# Side chains for the helical surface of an archaeal PadR domain

A lone tryptophan stands among the aliphatic, aromatic and charged side chains of a mostly helical binding site. It belongs to our target, the transcription regulator PadR N-terminal domain-containing protein from a Candidatus Bathyarchaeota archaeon. The binder is a 72-residue miniprotein with four helices. Nothing here is measured: all structures and changes in binding come from computation.

Target: MANPITYQHEQYAPENPKKIQGQIIRGLRYFLVLHILKLQPMHGYKIITVIRKNFGIYLGPSSIYPLLRDLERWNYLESEWRTEDFHPKRVFKLTTQGQNLLRFIENSVGHMITGLRINGKTNQD

Starting binder: DLFEEMEEKMERIFATTTDPSERLRKMRELIKEYKDKFSELELIAFFVDFFIRLIRKMEKSGEDVNAFLANN

Backbone model:
Amino acid sequence: MANPITYQHEQYAPENPKKIQGQIIRGLRYFLVLHILKLQPMHGYKIITVIRKNFGIYLGPSSIYPLLRDLERWNYLESEWRTEDFHPKRVFKLTTQGQNLLRFIENSVGHMITGLRINGKTNQD
Amino acid sequence: DLFEEMEEKMERIFATTTDPSERLRKMRELIKEYKDKFSELELIAFFVDFFIRLIRKMEKSGEDVNAFLANN
């Protein structure tokens, strides 16, 4: 079967120059944000810090806030302003639809991750 | 090429399989086929990206995404 789209080459507008690779990288970032917000609601800076601390991945404000905006626009997140110590912060949390999406992804991927870890990494030590 | 091959197989699973448990089983078999060709992170990212695109496509076509997510 011929490949109508190759992941090595750009086939789209310059603002999205490597759409296939960009989609894969974007998928990872969406998952990290959804996964972290399962723990508790967080403001954007906390999300950046928690992802960096737990995964060693730095997603700065220029990366994180577009992701949060997308997820909120799609109704997987919602946000509210909360005042802590007289400083308003925009706190993000999963919606019911966001929780369902995360559960669907985790359920689907969890079976695959278990198989990969047994075959590729941890010896149960 | 390998990503496109894997994507076509995923699309076929969703086109031909309606039972959520059977769908998960087939996806697990698919990842076993490709586990030596991609890193764990690449596979996770691929499936997450595929699912997000699927959900957005369902929204654009007017399908009931909430029902799909609740049943899967």

Every mutation is made in the binder. Each variant is built on, and compared with, the current lead, meaning the best design so far.

## Aspartate in place of Glu4, tyrosine in place of Leu24

Problem. What follows from a shorter acid in helix 1 and an aromatic ring in helix 2?

Solution. Predicted affinity is about unchanged, so the starting design stays. Tyr24 keeps leucine's contact with target Ser108, adds a hydrogen bond to it and reaches target His111. Asp4 loses a faint touch on target Ile20, and the binder shifts. Extra contacts need not bring a net gain.

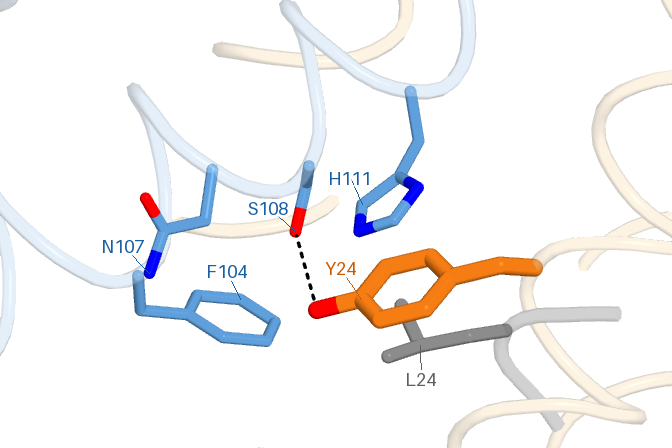
Tyrosine in place of Leu24 near target Ser108 and His111, with the old side chain gray, the new one orange and target residues blue. The close-ups each come from a single predicted structure, whose polar contacts are dashed; only those that persist from model to model count as bonds in the text.

## Glutamine in place of Glu42

Problem. Does removing this charge from helix 3 matter?

Solution. Predicted affinity increases, and this variant becomes the current lead. Glu42 has no lasting partner, whereas Gln42 lies against target Ile20 and Ile24 in an adjusted pose. A neutral amide is probably easier to shield from water beside these hydrocarbons than a carboxylate.

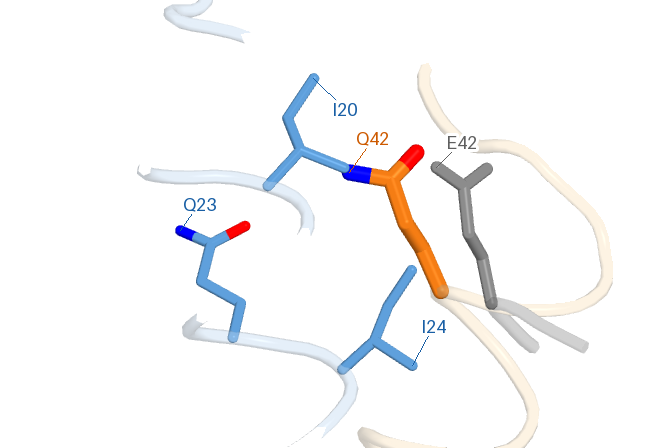
Glutamine in place of Glu42, with target Ile20, Gln23 and Ile24.

## Leucine in place of Ile44, tyrosine in place of Ala45

Problem. How does helix 3 take an isomer and a much larger neighbor?

Solution. The modelled interaction gets far weaker. Leu44 trades target Val109 for Leu28 and Phe31, while Tyr45 adds target Gly27 to alanine's partners, Ile24 and Leu28. The binder moves, and its Phe3, Leu24 and Met27 lose contacts. Crowding by the ring is plausible, but either mutation could be responsible.

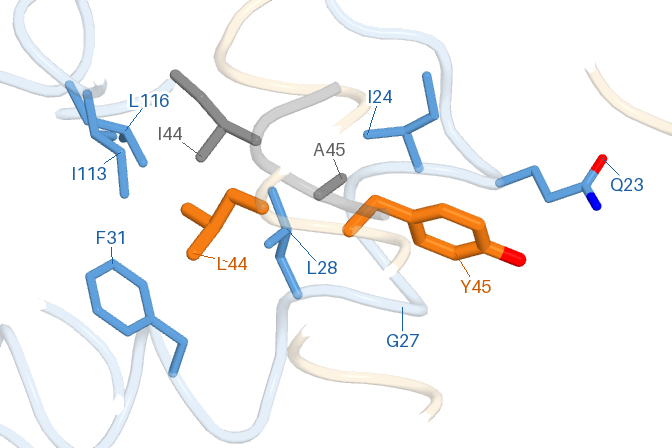
Leucine in place of Ile44 and tyrosine in place of Ala45, with target Ile24, Gly27, Leu28, Phe31 and Ile113.

## Phenylalanine in place of Ile31, histidine in place of Phe47

Problem. What do these two rings do in helices 2 and 3?

Solution. The variant comes out behind in the prediction. Both positions still meet target Met112, and His47 adds target Val109, but position 31 lets go of target Leu116. Helix 2 also loses contacts with target His111 and Met112, suggesting that it sits less snugly.

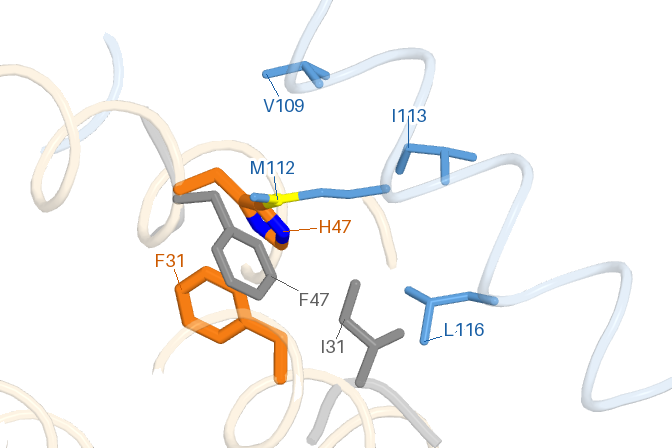
Phenylalanine in place of Ile31 and histidine in place of Phe47, with target Val109, Met112 and Leu116.

## Valine in place of Glu59

Problem. Can a small hydrophobic residue stand in for this helix 3 acid?

Solution. The variant is much less likely to bind, by the model, and cannot be placed reliably on the target. Glu59 hydrogen-bonds to target Tyr76, in a loop. Valine's side chain cannot, which may explain the loss.

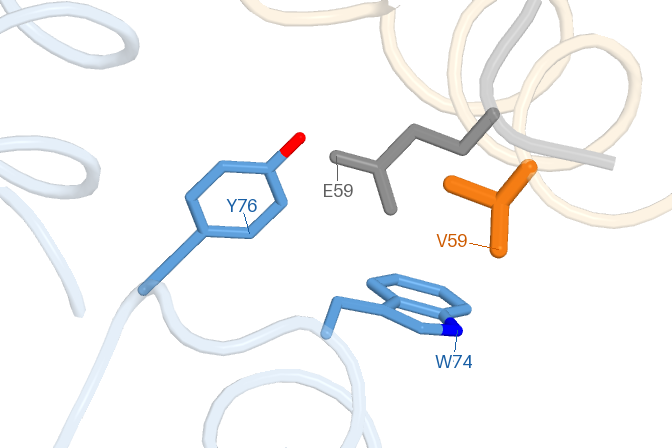
Valine in place of Glu59, with target Trp74 and Tyr76.

## Glycine in place of Asp1, glutamine in place of Asn66

Problem. What comes of trimming the first residue and lengthening an amide in helix 4?

Solution. The modelled interaction gets stronger, and both mutations enter the current lead. Asn66 only grazes target Gln97; Gln66, one methylene longer, rests against it and hydrogen-bonds to target Asn100. Position 1 has no steady partner either way, so the added reach is the likelier cause, though it is not tested alone.

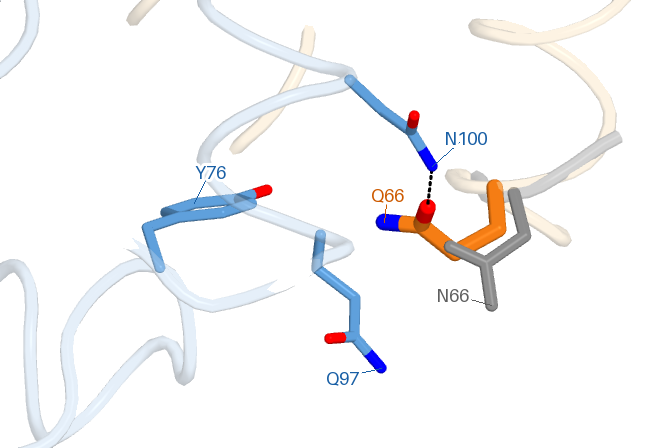
Glutamine in place of Asn66, with target Gln97 and Asn100.

## Glutamine in place of Lys32, proline in place of Arg56

Problem. How does the binder fare without these positive charges in helices 2 and 3?

Solution. Predicted affinity decreases sharply. Gln32, previously a position without partners, skims target Gly115, Leu116 and Asn119. Pro56 still touches target Trp74, but the pose changes and binder Leu24, Val48 and Phe51 each lose a contact. Proline lacks the backbone NH a helix needs, so it may distort helix 3.

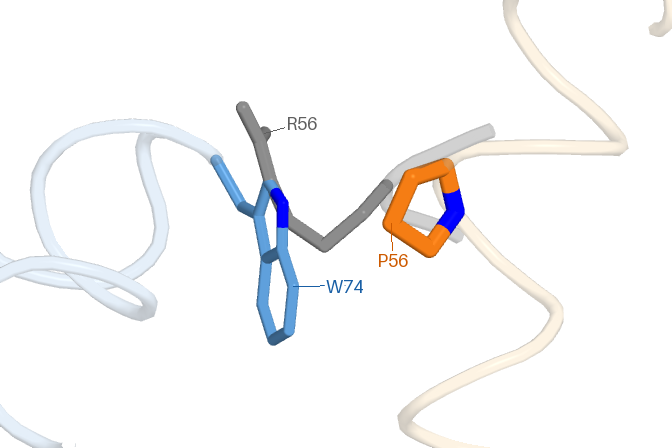
Proline in place of Arg56, with target Trp74.

## Methionine in place of Ile52

Problem. Does an unbranched side chain suit the middle of helix 3?

Solution. By the model, this variant is less likely to bind. Met52 keeps target Tyr30 but exchanges target Ile105 for Leu101, and binder Val48 loses target Phe31. The stiffer, branched isoleucine seems to fit this hydrophobic patch better.

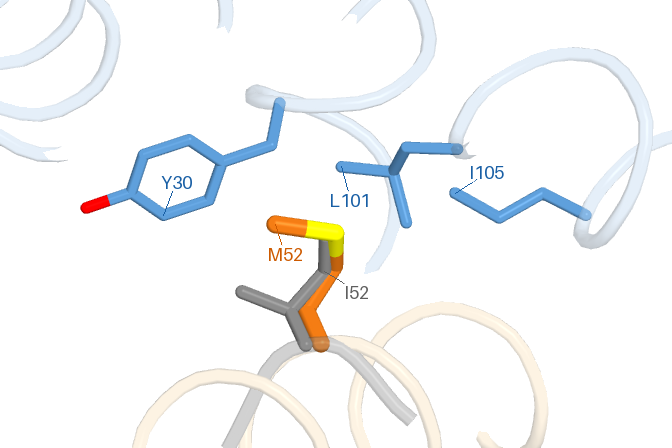
Methionine in place of Ile52, with target Tyr30, Leu101 and Ile105.

## Isoleucine in place of Ala45, tyrosine in place of Leu69

Problem. What is the effect of adding bulk to helices 3 and 4?

Solution. The variant falls far behind in the prediction, with no dependable binding arrangement. In the current lead, Ala45 faces target Ile24 and Leu28, and Leu69 meets target Asn100, Leu101 and Phe104. Either could be overfilled, although both variants that enlarge Ala45 share a large predicted loss.

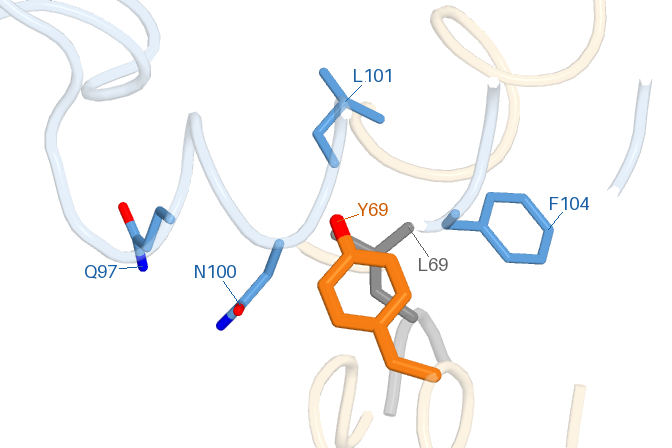
Tyrosine in place of Leu69, with target Asn100, Leu101 and Phe104.

## Arginine in place of Glu8, leucine in place of Glu40

Problem. How much do these acids in helices 1 and 3 contribute?

Solution. The modelled interaction holds roughly steady, and the current lead stands. Position 8 has no regular partner. Leu40 gives up a salt bridge to target Arg117 and only brushes target Ile113 and Leu116. The bridge may be worth little because water competes for its charges.

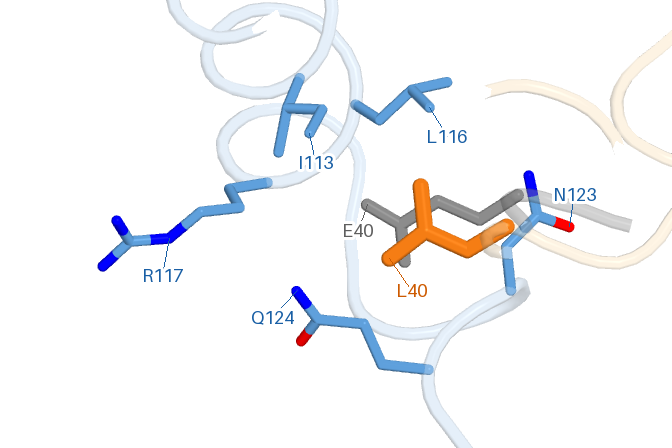
Leucine in place of Glu40, with target Ile113, Leu116 and Arg117.

## Valine in place of Ile31, serine in place of Arg56

Problem. What happens when side chains in helices 2 and 3 are shortened?

Solution. Predicted affinity decreases. Ile31 spans target Met112 and Leu116, whereas Val31 reaches only Leu116. Ser56 still meets target Trp74 but offers its ring less surface than arginine. Either shortening could contribute, and new contacts elsewhere evidently do not compensate.

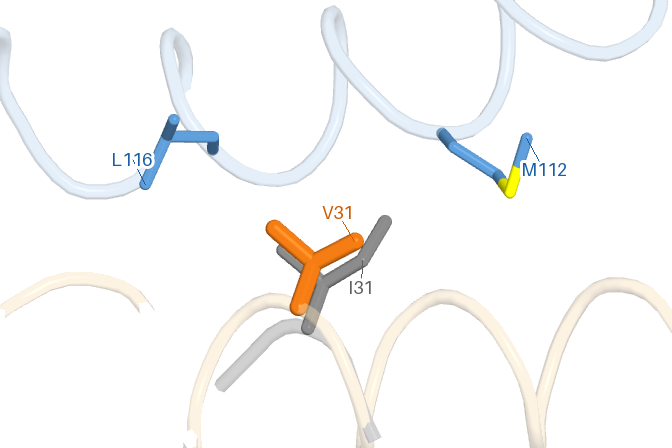
Valine in place of Ile31, with target Met112 and Leu116.

## Valine in place of Leu24, serine in place of Arg28

Problem. How does helix 2 respond to smaller residues one turn apart?

Solution. The modelled interaction gets weaker. Leu24 lies against target His111, and Arg28 hydrogen-bonds to that residue's backbone. Neither replacement keeps a steady contact, probably because both are too short.

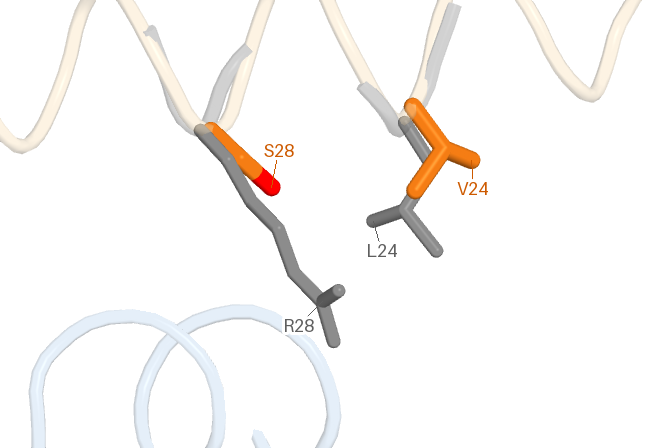
Valine in place of Leu24 and serine in place of Arg28, with the old binder overlaid on the new pose.

## Phenylalanine in place of Leu41, aspartate in place of Leu43

Problem. Can a ring and an acid replace two leucines early in helix 3?

Solution. Binding becomes far less likely, by the model, which settles on no trustworthy pose. Leu41 contacts target Ile24, where a ring may not fit. Leu43 has no steady target partner, so aspartate might instead upset the binder's own fold. The two effects cannot be separated.

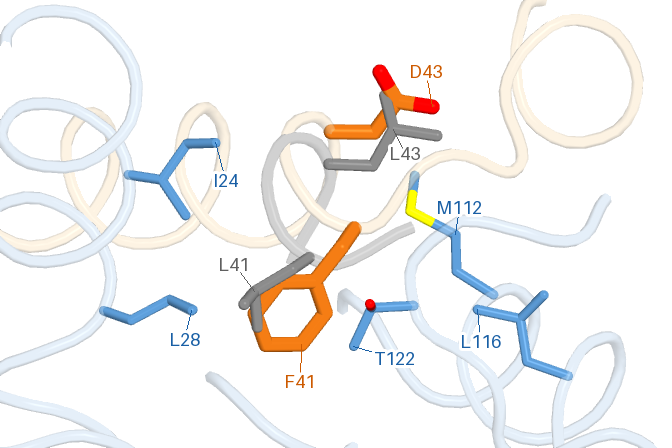
Phenylalanine in place of Leu41 and aspartate in place of Leu43, with target Ile24, Leu28, Met112 and Leu116.

## Leucine in place of Glu59

Problem. Does a longer hydrophobic side chain behave differently from valine here?

Solution. Predicted affinity again decreases steeply, and the placement is uncertain. Leucine is closer to glutamate in size and suits helices well, yet it also cannot hydrogen-bond to target Tyr76. Together, the two variants point to the polar group as what matters.

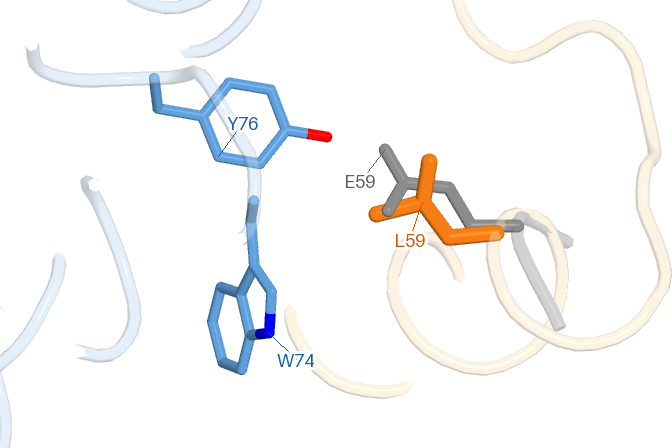
Leucine in place of Glu59, overlaid on the earlier design's pose, with target Trp74 and Tyr76.

## Leucine in place of Phe51, isoleucine in place of Leu69

Problem. What results from reshaping hydrophobic residues in helices 3 and 4?

Solution. This pair comes out ahead in the prediction and joins the current lead. Leu51 keeps target Phe104 and Ser108 while swapping Met112 for Ile105. Ile69 retains only target Phe104. The pose shifts, and binder Glu4 and Glu7 form salt bridges with target Lys19 and Arg26, respectively. The smaller residue at 51 may allow this reseating, but neither mutation is tested separately.

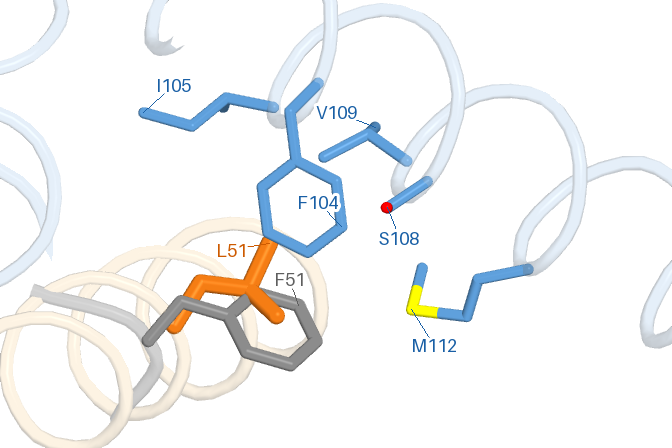
Leucine in place of Phe51, with target Phe104, Ile105, Ser108 and Met112.

## Glutamine in place of Glu7, phenylalanine in place of Asp49

Problem. What does an amide in helix 1 do alongside a ring in helix 3?

Solution. The modelled interaction gets much weaker. Both original acids form salt bridges with target Arg26, and both bridges vanish, although Phe49 still touches target Gly27. Binder Gln42 also loses a hydrogen bond to target Gln23. Leaving the arginine without an acidic partner is a likely cost.

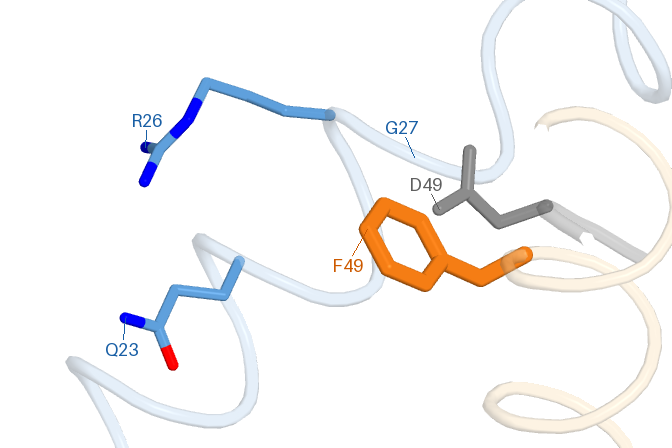
Phenylalanine in place of Asp49, with target Gln23, Arg26 and Gly27.

## Tryptophan in place of Phe46

Problem. Does a larger ring at this helix 3 position make a difference?

Solution. The prediction is about level, so Phe46 stays. Either ring rests against target Gln23, though with tryptophan binder Gln42 loses its hydrogen bond there. The larger ring finds no new partner.

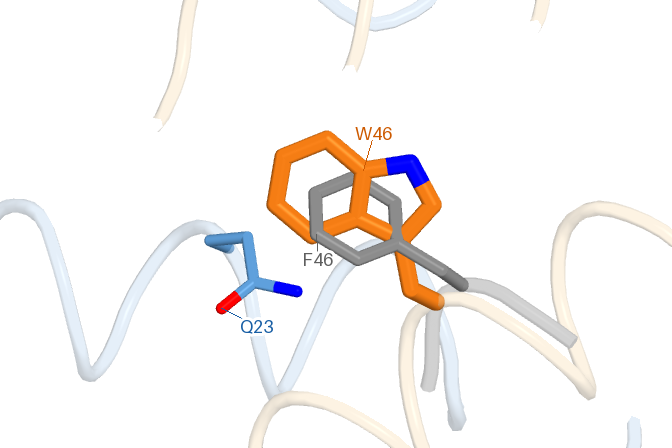
Tryptophan in place of Phe46, with target Gln23.

## Glutamine in place of Lys32, asparagine in place of Phe47

Problem. How do amides fare at these positions in helices 2 and 3?

Solution. Predicted affinity hardly moves, and neither mutation is kept. Gln32 turns a slight touch on target Asn119 into a hydrogen bond. Asn47 loses target Val109, keeps Met112 and hydrogen-bonds to Ser108, perhaps offsetting the missing ring. Binder Glu7 also loses its salt bridge, hinting that Asp49 is the more important partner for target Arg26.

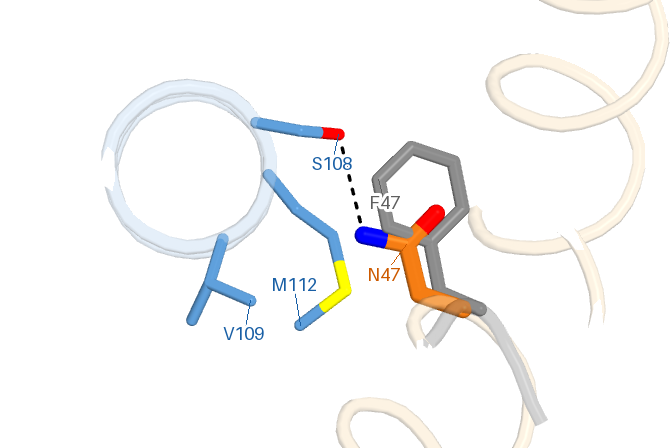
Asparagine in place of Phe47, with target Ser108, Val109 and Met112.

## The final lead

The best design carries glycine in place of Asp1, glutamine in place of Glu42, leucine in place of Phe51, glutamine in place of Asn66 and isoleucine in place of Leu69. It comes out far ahead of the start in the prediction, with a confidently modelled interface.

Final binder: GLFEEMEEKMERIFATTTDPSERLRKMRELIKEYKDKFSELQLIAFFVDFLIRLIRKMEKSGEDVQAFIANN

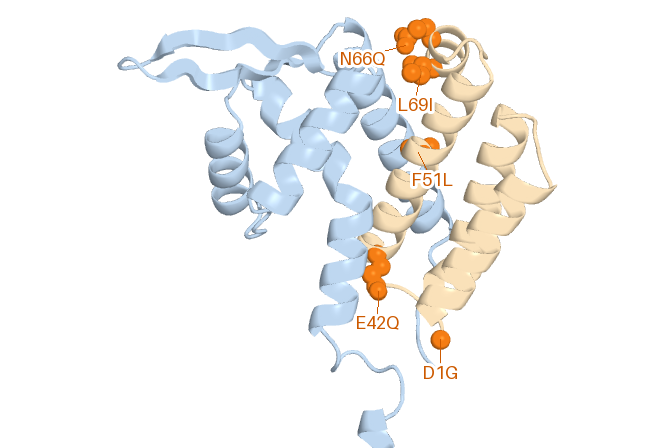
The final complex, with the target pale blue, the binder pale orange and side chains that differ from the start as orange spheres.

## What this target wants

The predictions favor modest hydrophobic side chains along binder helix 3: Leu41 and Ala45 at target Ile24, Ile44 at target Val109 and Ile113, and Val48, Leu51 and Ile52 across target Leu28, Tyr30, Phe104 and Ile105. Binder Ile31 covers target Met112 and Leu116, and Ile69 meets target Phe104.

Around this core they favor matched polar groups: Glu59 for target Tyr76, an acid at 49 for target Arg26, neutral Gln42 beside target Ile20 and Ile24, and Gln66 reaching target Asn100. Binder positions 40, 46 and 47 appear more tolerant.

They disfavor hydrophobic residues at 59 and methionine at 52. On the less certain evidence of paired mutations, they also argue against bulk at 45, proline or an inward-facing charge in helix 3, shortening positions 24 and 28 together, and leaving target Arg26 unpaired.